The target is a DUF4252 domain-containing protein from Flammeovirgaceae.

Target sequence: MKKSFIIAIVFILSEVISYGQSGSIDQFFDKYQGNDNLFTMNFSGNFLQSMFENESGEDDIEQAIKGIQDFRIISAKKELNSITTIEVDNLRKRLKKERFEELIKIRNGKSKIDFMILEKNGIVTNFMMLVDDDDEFVVLSFQGEIDLDHIGEITKNMKIDGMEHLKELKK

Starting minibinder sequence: SYLLLIALIALIIEAIYEFFGGNETLTKQMKISVDTLEKEVDEIDDDSDDEKTVKKMVKKIKKRLASN

Modelled complex:
């Protein structure tokens, strides 16, 4: 009885750690980081905030992107066989077990795009985009805390027209 | 909240397109993604102000990506 209780506590703590940050995503990126046959990039949240600084509506946008802590991308040519379809499928299955929601699944010919998100109480903590194209895999992920209420405010007050030339939108 | 998740994905699609505009695979796939996203939001029959706002946002992003 006492040993079973201790084992149950350890198992529960392991699940809590998994929910706060996706171990499967970190393991996937760590496995392929530094591979010469792959394109990889990692951006900090501070760098992303510098890139998105704009005059109109910046308080709402800055609040949304301030929550991003890490942004990572891997691109792999299939001819080099550095990442296989089996490995991408396994990542997708592990994310579903980690309670990621597959919000959008796009199938266009041979191309497959999956958008997967981990959301709790209106806060998006993890995002994963999986692209399986004819000759390339692209895996893109960020983690942090994005407040969906602020996304709603951005949508209502969006200055995309103000950030871009209005004539291009043909209004 | 499904509409707000759609709005977030549309913003991510636009950001990817703008940051990785030199990558032919990503730009092609982001155009396809926003087209699919527009179809998904058009199938939501919810007459709410949020639905109209999100539909308008997705259409603006689609037009921007198509003009490049």
């Amino acid at each position: 009885m006492k040993k079973s209780f201790i084992i149950a506590i350890v198992f529960i703590l392991s699940e809590v750690i998994s929910y706060g940050q996706s171990g499967s995503i970190d393991q996937f990126f760590d496995k392929y980081q530094g591979n010469d046959n792959l394109f990889t990039m990692n951006f900090s949240g501070n760098f992303l905030q510098s890139m998105f600084e704009n005059e109109s509506g910046e308080d709402d946008i800055e609040q949304a992107i301030k929550g991003i802590q890490d942004f990572r991308i891997i691109s792999a040519k299939k001819e080099l066989n550095s990442i296989t379809t089996i490995e991408v499928d396994n990542l997708r299955k592990r994310l579903k077990k980690e309670r990621f929601e597959e919000l959008i699944k796009i199938r266009n010919g041979k191309s497959k795009i999956d958008f997967m998100i981990l959301e709790k109480n209106g806060i998006v903590t993890n995002f994963m985009m999986l692209v399986d194209d004819d000759d390339e895999f692209v895996v893109l992920s960020f983690q942090g805390e994005i407040d969906l209420d602020h996304i709603g405010e951005i949508t209502k007050n969006m200055k995309i027209d103000g950030m871009e030339h209005l004539k291009e939108l043909k209004k | 909240s499904y509409l707000l998740l759609i709005a977030l994905i549309a913003l991510i699609i636009e950001a990817i397109y703008e940051f990785f505009g030199g990558n032919e695979t990503l730009t092609k796939q982001m155009k396809i993604s926003v087209d699919t996203l527009e179809k998904e939001v058009d199938e939501i029959d919810d007459d709410s102000d949020d639905e109209k706002t999100v539909k308008k946002m997705v259409k603006k992003i689609k037009k921007r990506l198509a003009s490049n």

Nothing here is measured in the laboratory: all structures and effects on binding are computed predictions.

## Round 1

Problem: What does L5Y/E18K/F19M do in the binder's first helix?

Solution: Predicted affinity increases, and this becomes the parent sequence. Y5 keeps leucine's packing against target L103, I117 and L148 and adds a hydrogen bond to E119. K18 forms a salt bridge with target E58, where glutamate had no steady partner. Flexible M19 reaches beyond target M51 and F52 to F43, L48 and F71. Any of these replacements could contribute.

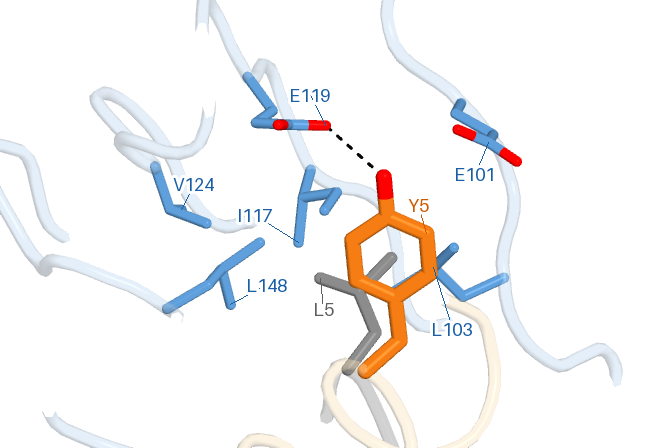
L5Y near target L103, I117, E119 and L148, with the old side chain gray, the new one orange and target residues blue. In every panel, a dashed line is a polar contact in that particular model; some don't hold up in repeat predictions, and the text doesn't count them.

## Round 2

Problem: How does the binder fare with I16M/F20Y/T53W?

Solution: Computed binding goes down sharply. M16 adds target F71 to its partners, but Y20 leaves F71 for F39 and M41. Bulky W53 only grazes target T155, whereas threonine rested against T155 and K159. Binder L26 and M30 also lose hydrophobic contacts. The cause is not isolated, and the parent sequence stays.

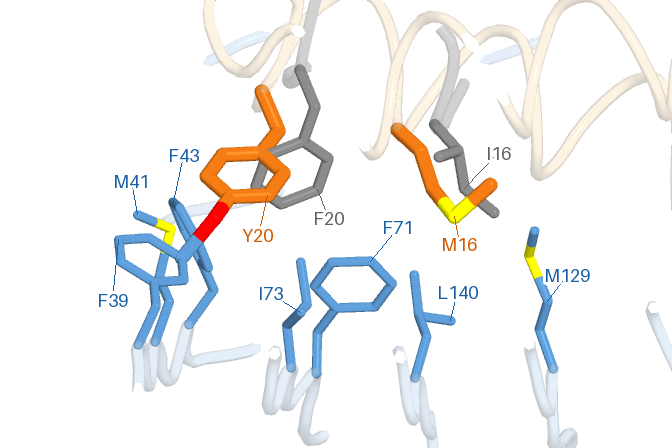
F20Y and I16M near target F39, M41, F71, I73 and M129.

## Round 3

Problem: What follows from F20Y/M57N/K60R?

Solution: Predicted binding is much weaker, so the set is dropped. Y20 again trades target F71 for F39 and M41. Polar N57 retains target M158 but loses T155, and R60, like lysine, makes little contact. Both large losses share F20Y, suggesting that a hydroxyl suits this hydrophobic patch poorly, though it is never tested alone.

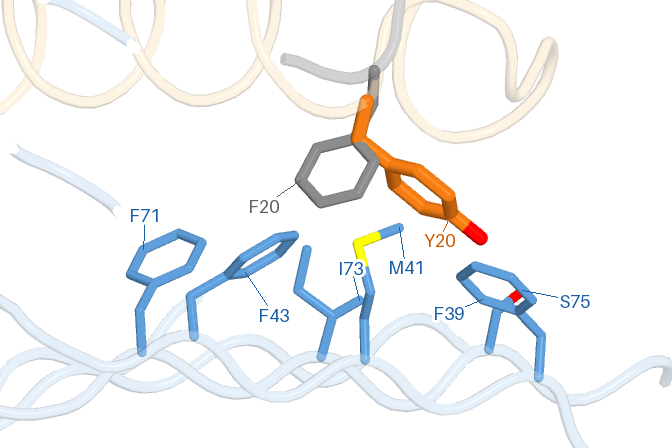
F20Y near target F39, M41, F71 and I73.

## Round 4

Problem: Can aspartate stand in for tyrosine, as Y5D?

Solution: The predicted effect is negative. D5 still touches target L103 but loses I117, L148 and the E119 hydrogen bond, and the binder shifts on the target. Its charge lies near target E101, so repulsion probably compounds the lost packing. Y5 stays.

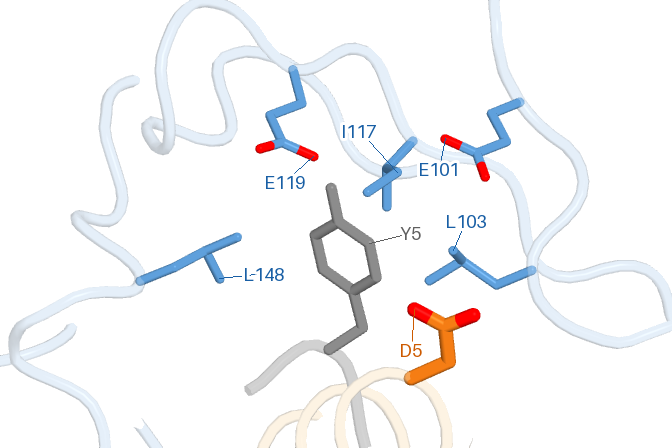
Y5D near target E101, L103, I117, E119 and L148.

## Round 5

Problem: What happens with Q29A in the second helix?

Solution: Computed binding goes up, and A29 joins the parent sequence. Glutamine's hydrogen bonds to target S111 and D133 disappear, while packing against I113 and V131 remains. Binder I32 now reaches target I113 too. A small side chain may let this helix settle more comfortably, outweighing the lost bonds.

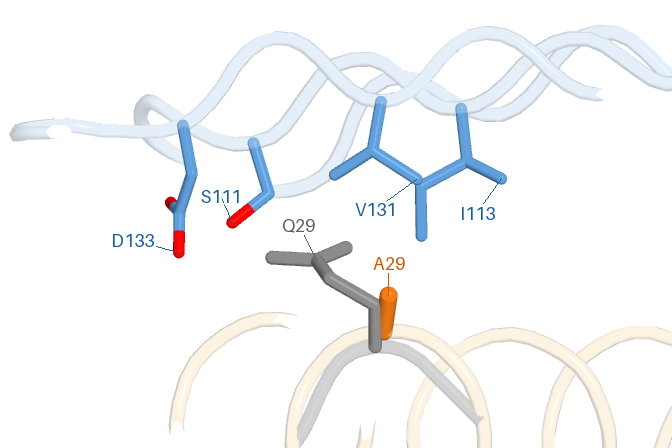
Q29A near target S111, I113, V131 and D133.

## Round 6

Problem: Does D50E, in the third helix, matter?

Solution: Predicted binding is essentially unchanged. Aspartate only brushes target K156, and the longer glutamate finds no steady partner, so little seems to be at stake. D50 is kept.

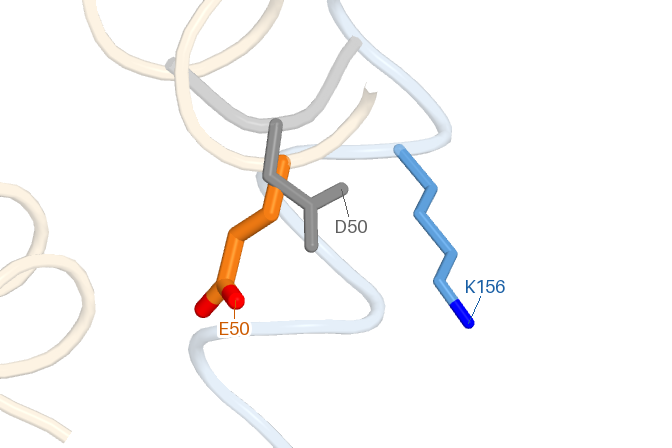
D50E near target K156.

## Round 7

Problem: What does L11H do in the first helix?

Solution: Predicted affinity holds about level. H11 keeps leucine's contacts with target D60 and A64 but loses I151. Binder L8 and A15 pick up target L148 and F52, respectively, perhaps compensating. The parent sequence retains L11.

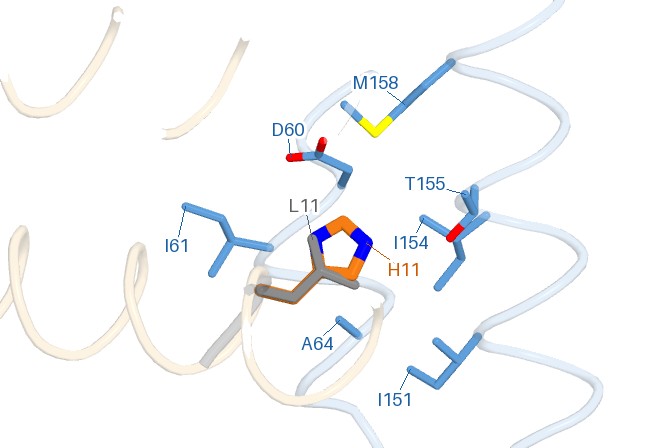
L11H near target D60, A64 and I151.

## Round 8

Problem: How does Y5N/L37F/K56V compare with the parent sequence?

Solution: Predicted binding is reduced, and none is kept. Of tyrosine's target partners, N5 retains only L103. F37 rests on target I104 as leucine did, and position 56 barely engages the target either way. Losing the ring at 5 is a plausible cause, echoing Y5D, but it is not isolated here.

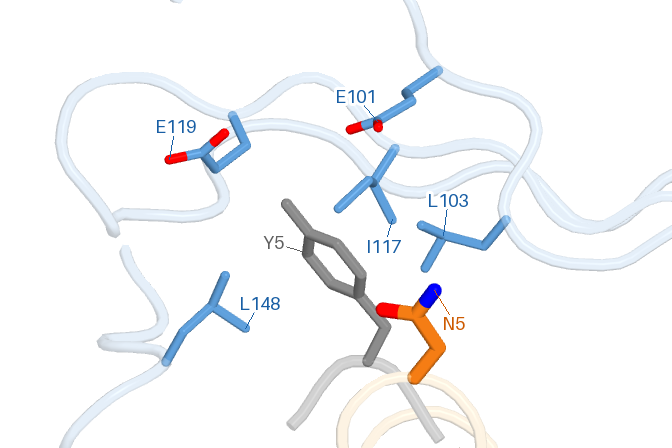
Y5N near target L103, I117, E119 and L148.

## Round 9

Problem: What comes of I9M in the first helix?

Solution: The predicted effect is neutral. M9 keeps target L103 and F115 and exchanges I104 for F127. One hydrophobic contact apparently substitutes for another, and I9 stays.

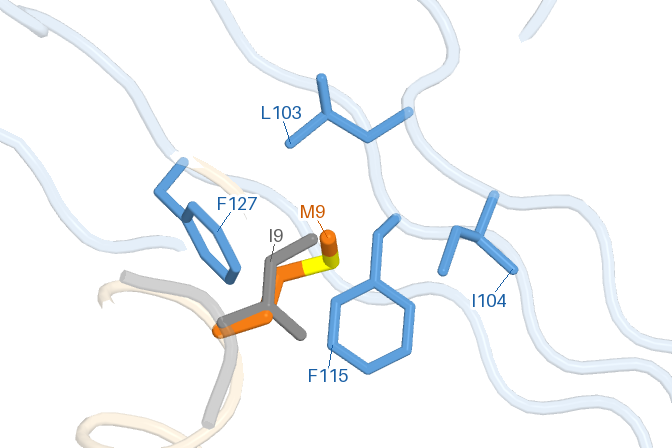
I9M near target L103, I104, F115 and F127.

## Round 10

Problem: What is the effect of Y5L/I16L/K18E?

Solution: Predicted affinity decreases. L5 loses target I117 and the E119 hydrogen bond, while L16 swaps target M129 for F71. E18 keeps lysine's contact with target F52 but brings a negative charge near E58. Lost bonding and repulsion could both matter; the parent sequence stands.

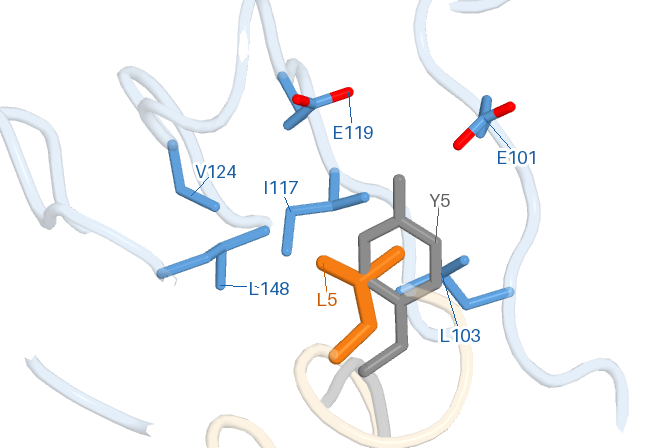
Y5L near target L103, I117, E119 and L148.

## Round 11

Problem: Does adding a hydroxyl through A29S make a difference?

Solution: Computed binding hardly moves, and A29 remains. Serine touches target I113 and V131 just as alanine does. Taken with Q29A, this suggests that small size matters more here than polarity.

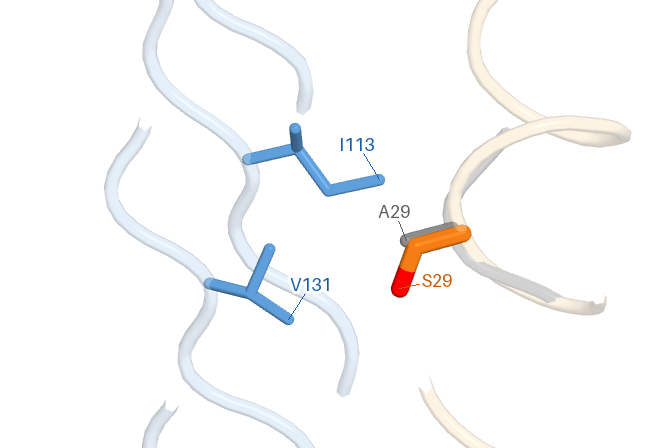
A29S near target I113 and V131.

## Round 12

Problem: How does I12M fare in the first helix?

Solution: Predicted binding is stronger, making this the parent sequence. M12 retains target F127 and F142 and extends to I146. Binder L8 gains target F127, and binder I16 and M19 gain F142, although some contacts with target M129 and F52 go. An unbranched, flexible chain probably fits this aromatic pocket better.

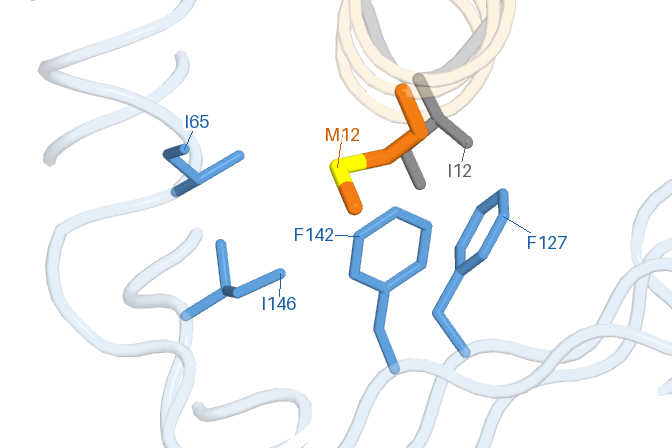
I12M near target F127, F142 and I146.

## Round 13

Problem: What does L11Y/M12Y/A15R/V54T produce?

Solution: Computed binding goes down, so all are discarded. Y11 moves from target D60, A64 and I151 to I68, I154 and M158, while Y12 loses I146. R15, replacing a barely engaged alanine, forms a salt bridge with target E55; T54 only skims T155. Binder Y5 loses its hydrogen bond to target E119. The added bulk may disturb the first helix's fit, but no single replacement can be blamed.

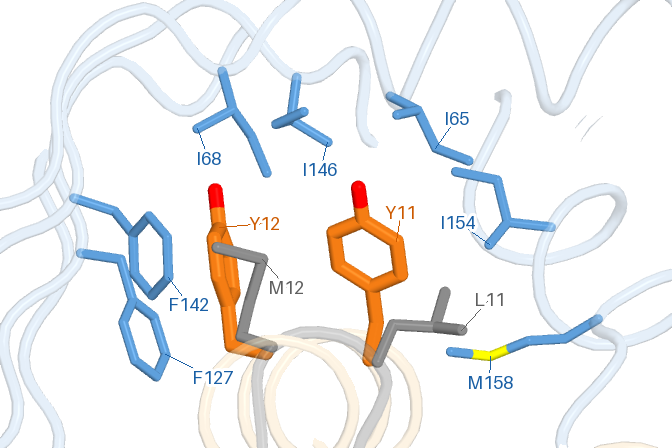
L11Y and M12Y near target I68, F127, F142, I146, I154 and M158.

## Round 14

Problem: What about A15I on its own?

Solution: Predicted binding is about the same. Isoleucine packs against target I65 and F142, where alanine made only glancing contacts. However, binder L8 loses target I146 and binder M19 loses F142, possibly cancelling the gain. A15 stays.

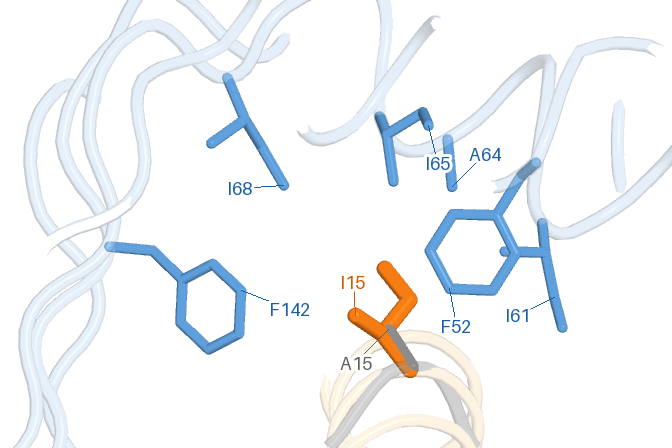
A15I near target F52, I65 and F142.

## Round 15

Problem: What happens when L11H/A15I/T53S/R64Q are combined?

Solution: Predicted binding is improved, and the parent sequence takes them all. H11 leaves leucine's partners to pack against target I154 and hydrogen-bond to T155, while I15 again meets I65 and F142. S53 keeps target T155 but loses K159. Q64 gives up arginine's salt bridge with target E58, and binder K60 gains one with target D60. L11H and A15I were each neutral alone, so the benefit may come from their combination or from the other replacements.

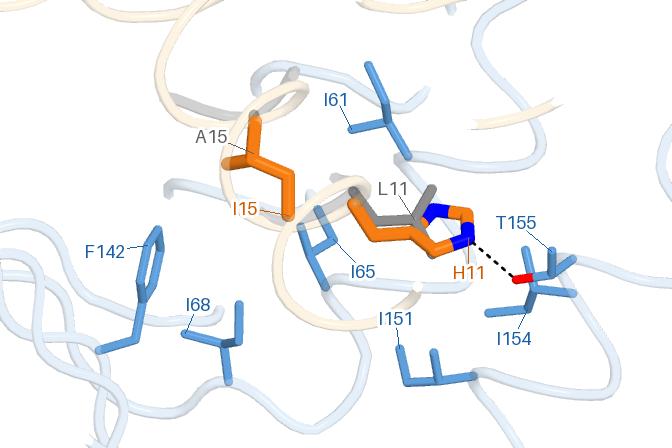
L11H and A15I near target I65, F142, I154 and T155.

## Round 16

Problem: Does T36V change anything in the second helix?

Solution: Predicted affinity is effectively unchanged. Valine and threonine have similar shapes and both rest on target I106, so the hydroxyl appears unimportant. T36 is retained.

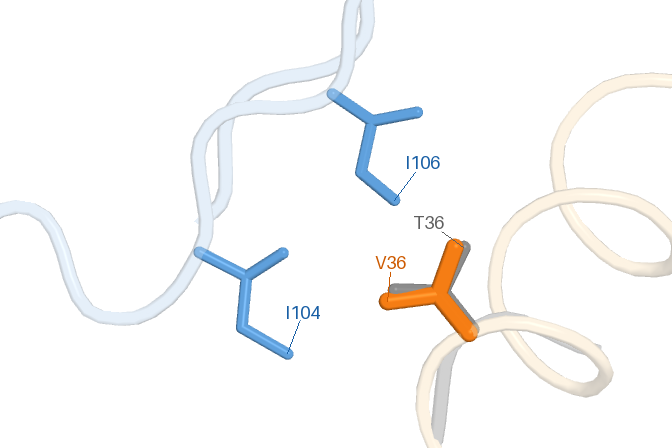
T36V near target I104 and I106.

## Round 17

Problem: How does the binder respond to the charge introduced by I15R?

Solution: Predicted binding is weaker, and I15 stays. Arginine touches target F52 and forms a salt bridge with target D60, but abandons I65 and F142. Since alanine is tolerated here, lost packing alone seems insufficient to explain this; a long, charged chain probably fits poorly.

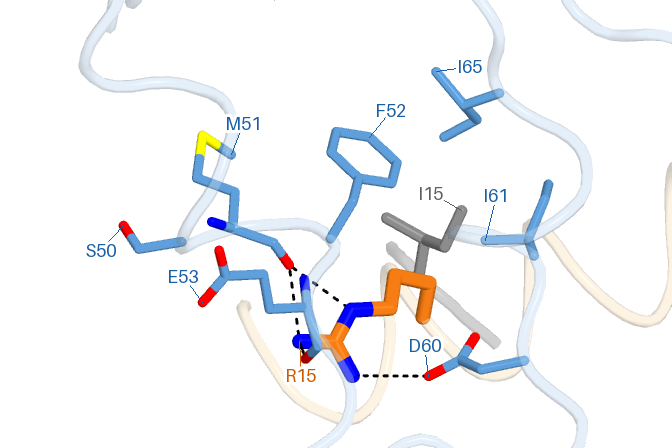
I15R near target F52, D60 and I65.

## What the target wants

The best design overall comes from round 15 and carries L5Y/L11H/I12M/A15I/E18K/F19M/Q29A/T53S/R64Q. Its interface is modelled with confidence, and its predicted binding is far stronger than that of the starting design.

Final sequence: SYLLYIALIAHMIEIIYKMFGGNETLTKAMKISVDTLEKEVDEIDDDSDDEKSVKKMVKKIKKQLASN

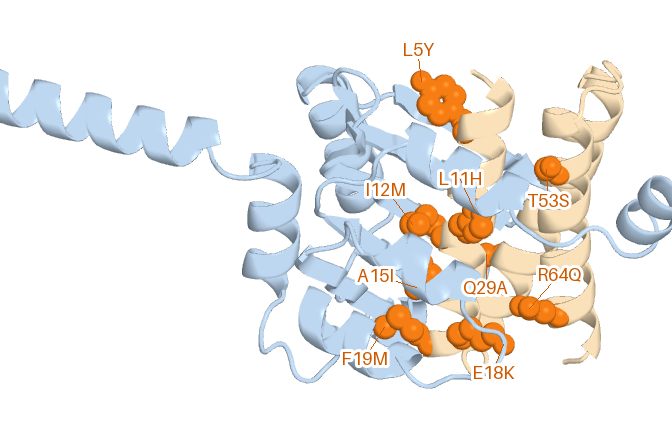
The final complex, with the target pale blue, the binder pale orange and side chains that differ from the start as orange spheres.

The predictions favor a largely hydrophobic first helix. Binder L8, I9, M12, I13 and I16 cover target F115, F127, L140, F142 and I146, with methionine preferred to isoleucine at 12. Binder M19 and F20 meet the patch around target F43, F52 and F71. Tyrosine suits position 5, combining packing with a hydrogen bond to target E119.

In the second helix, the predictions favor a small residue at 29, against target I113 and V131. Binder H11 bonding to target T155 and binder K18 pairing with target E58 belong to the best design, though each arrived with other replacements.

They argue against aspartate at binder position 5, arginine at 15 and glutamine at 29. With less certainty, they also disfavor asparagine at 5, glutamate at 18, tyrosine at 20, and tyrosines at 11 and 12 together.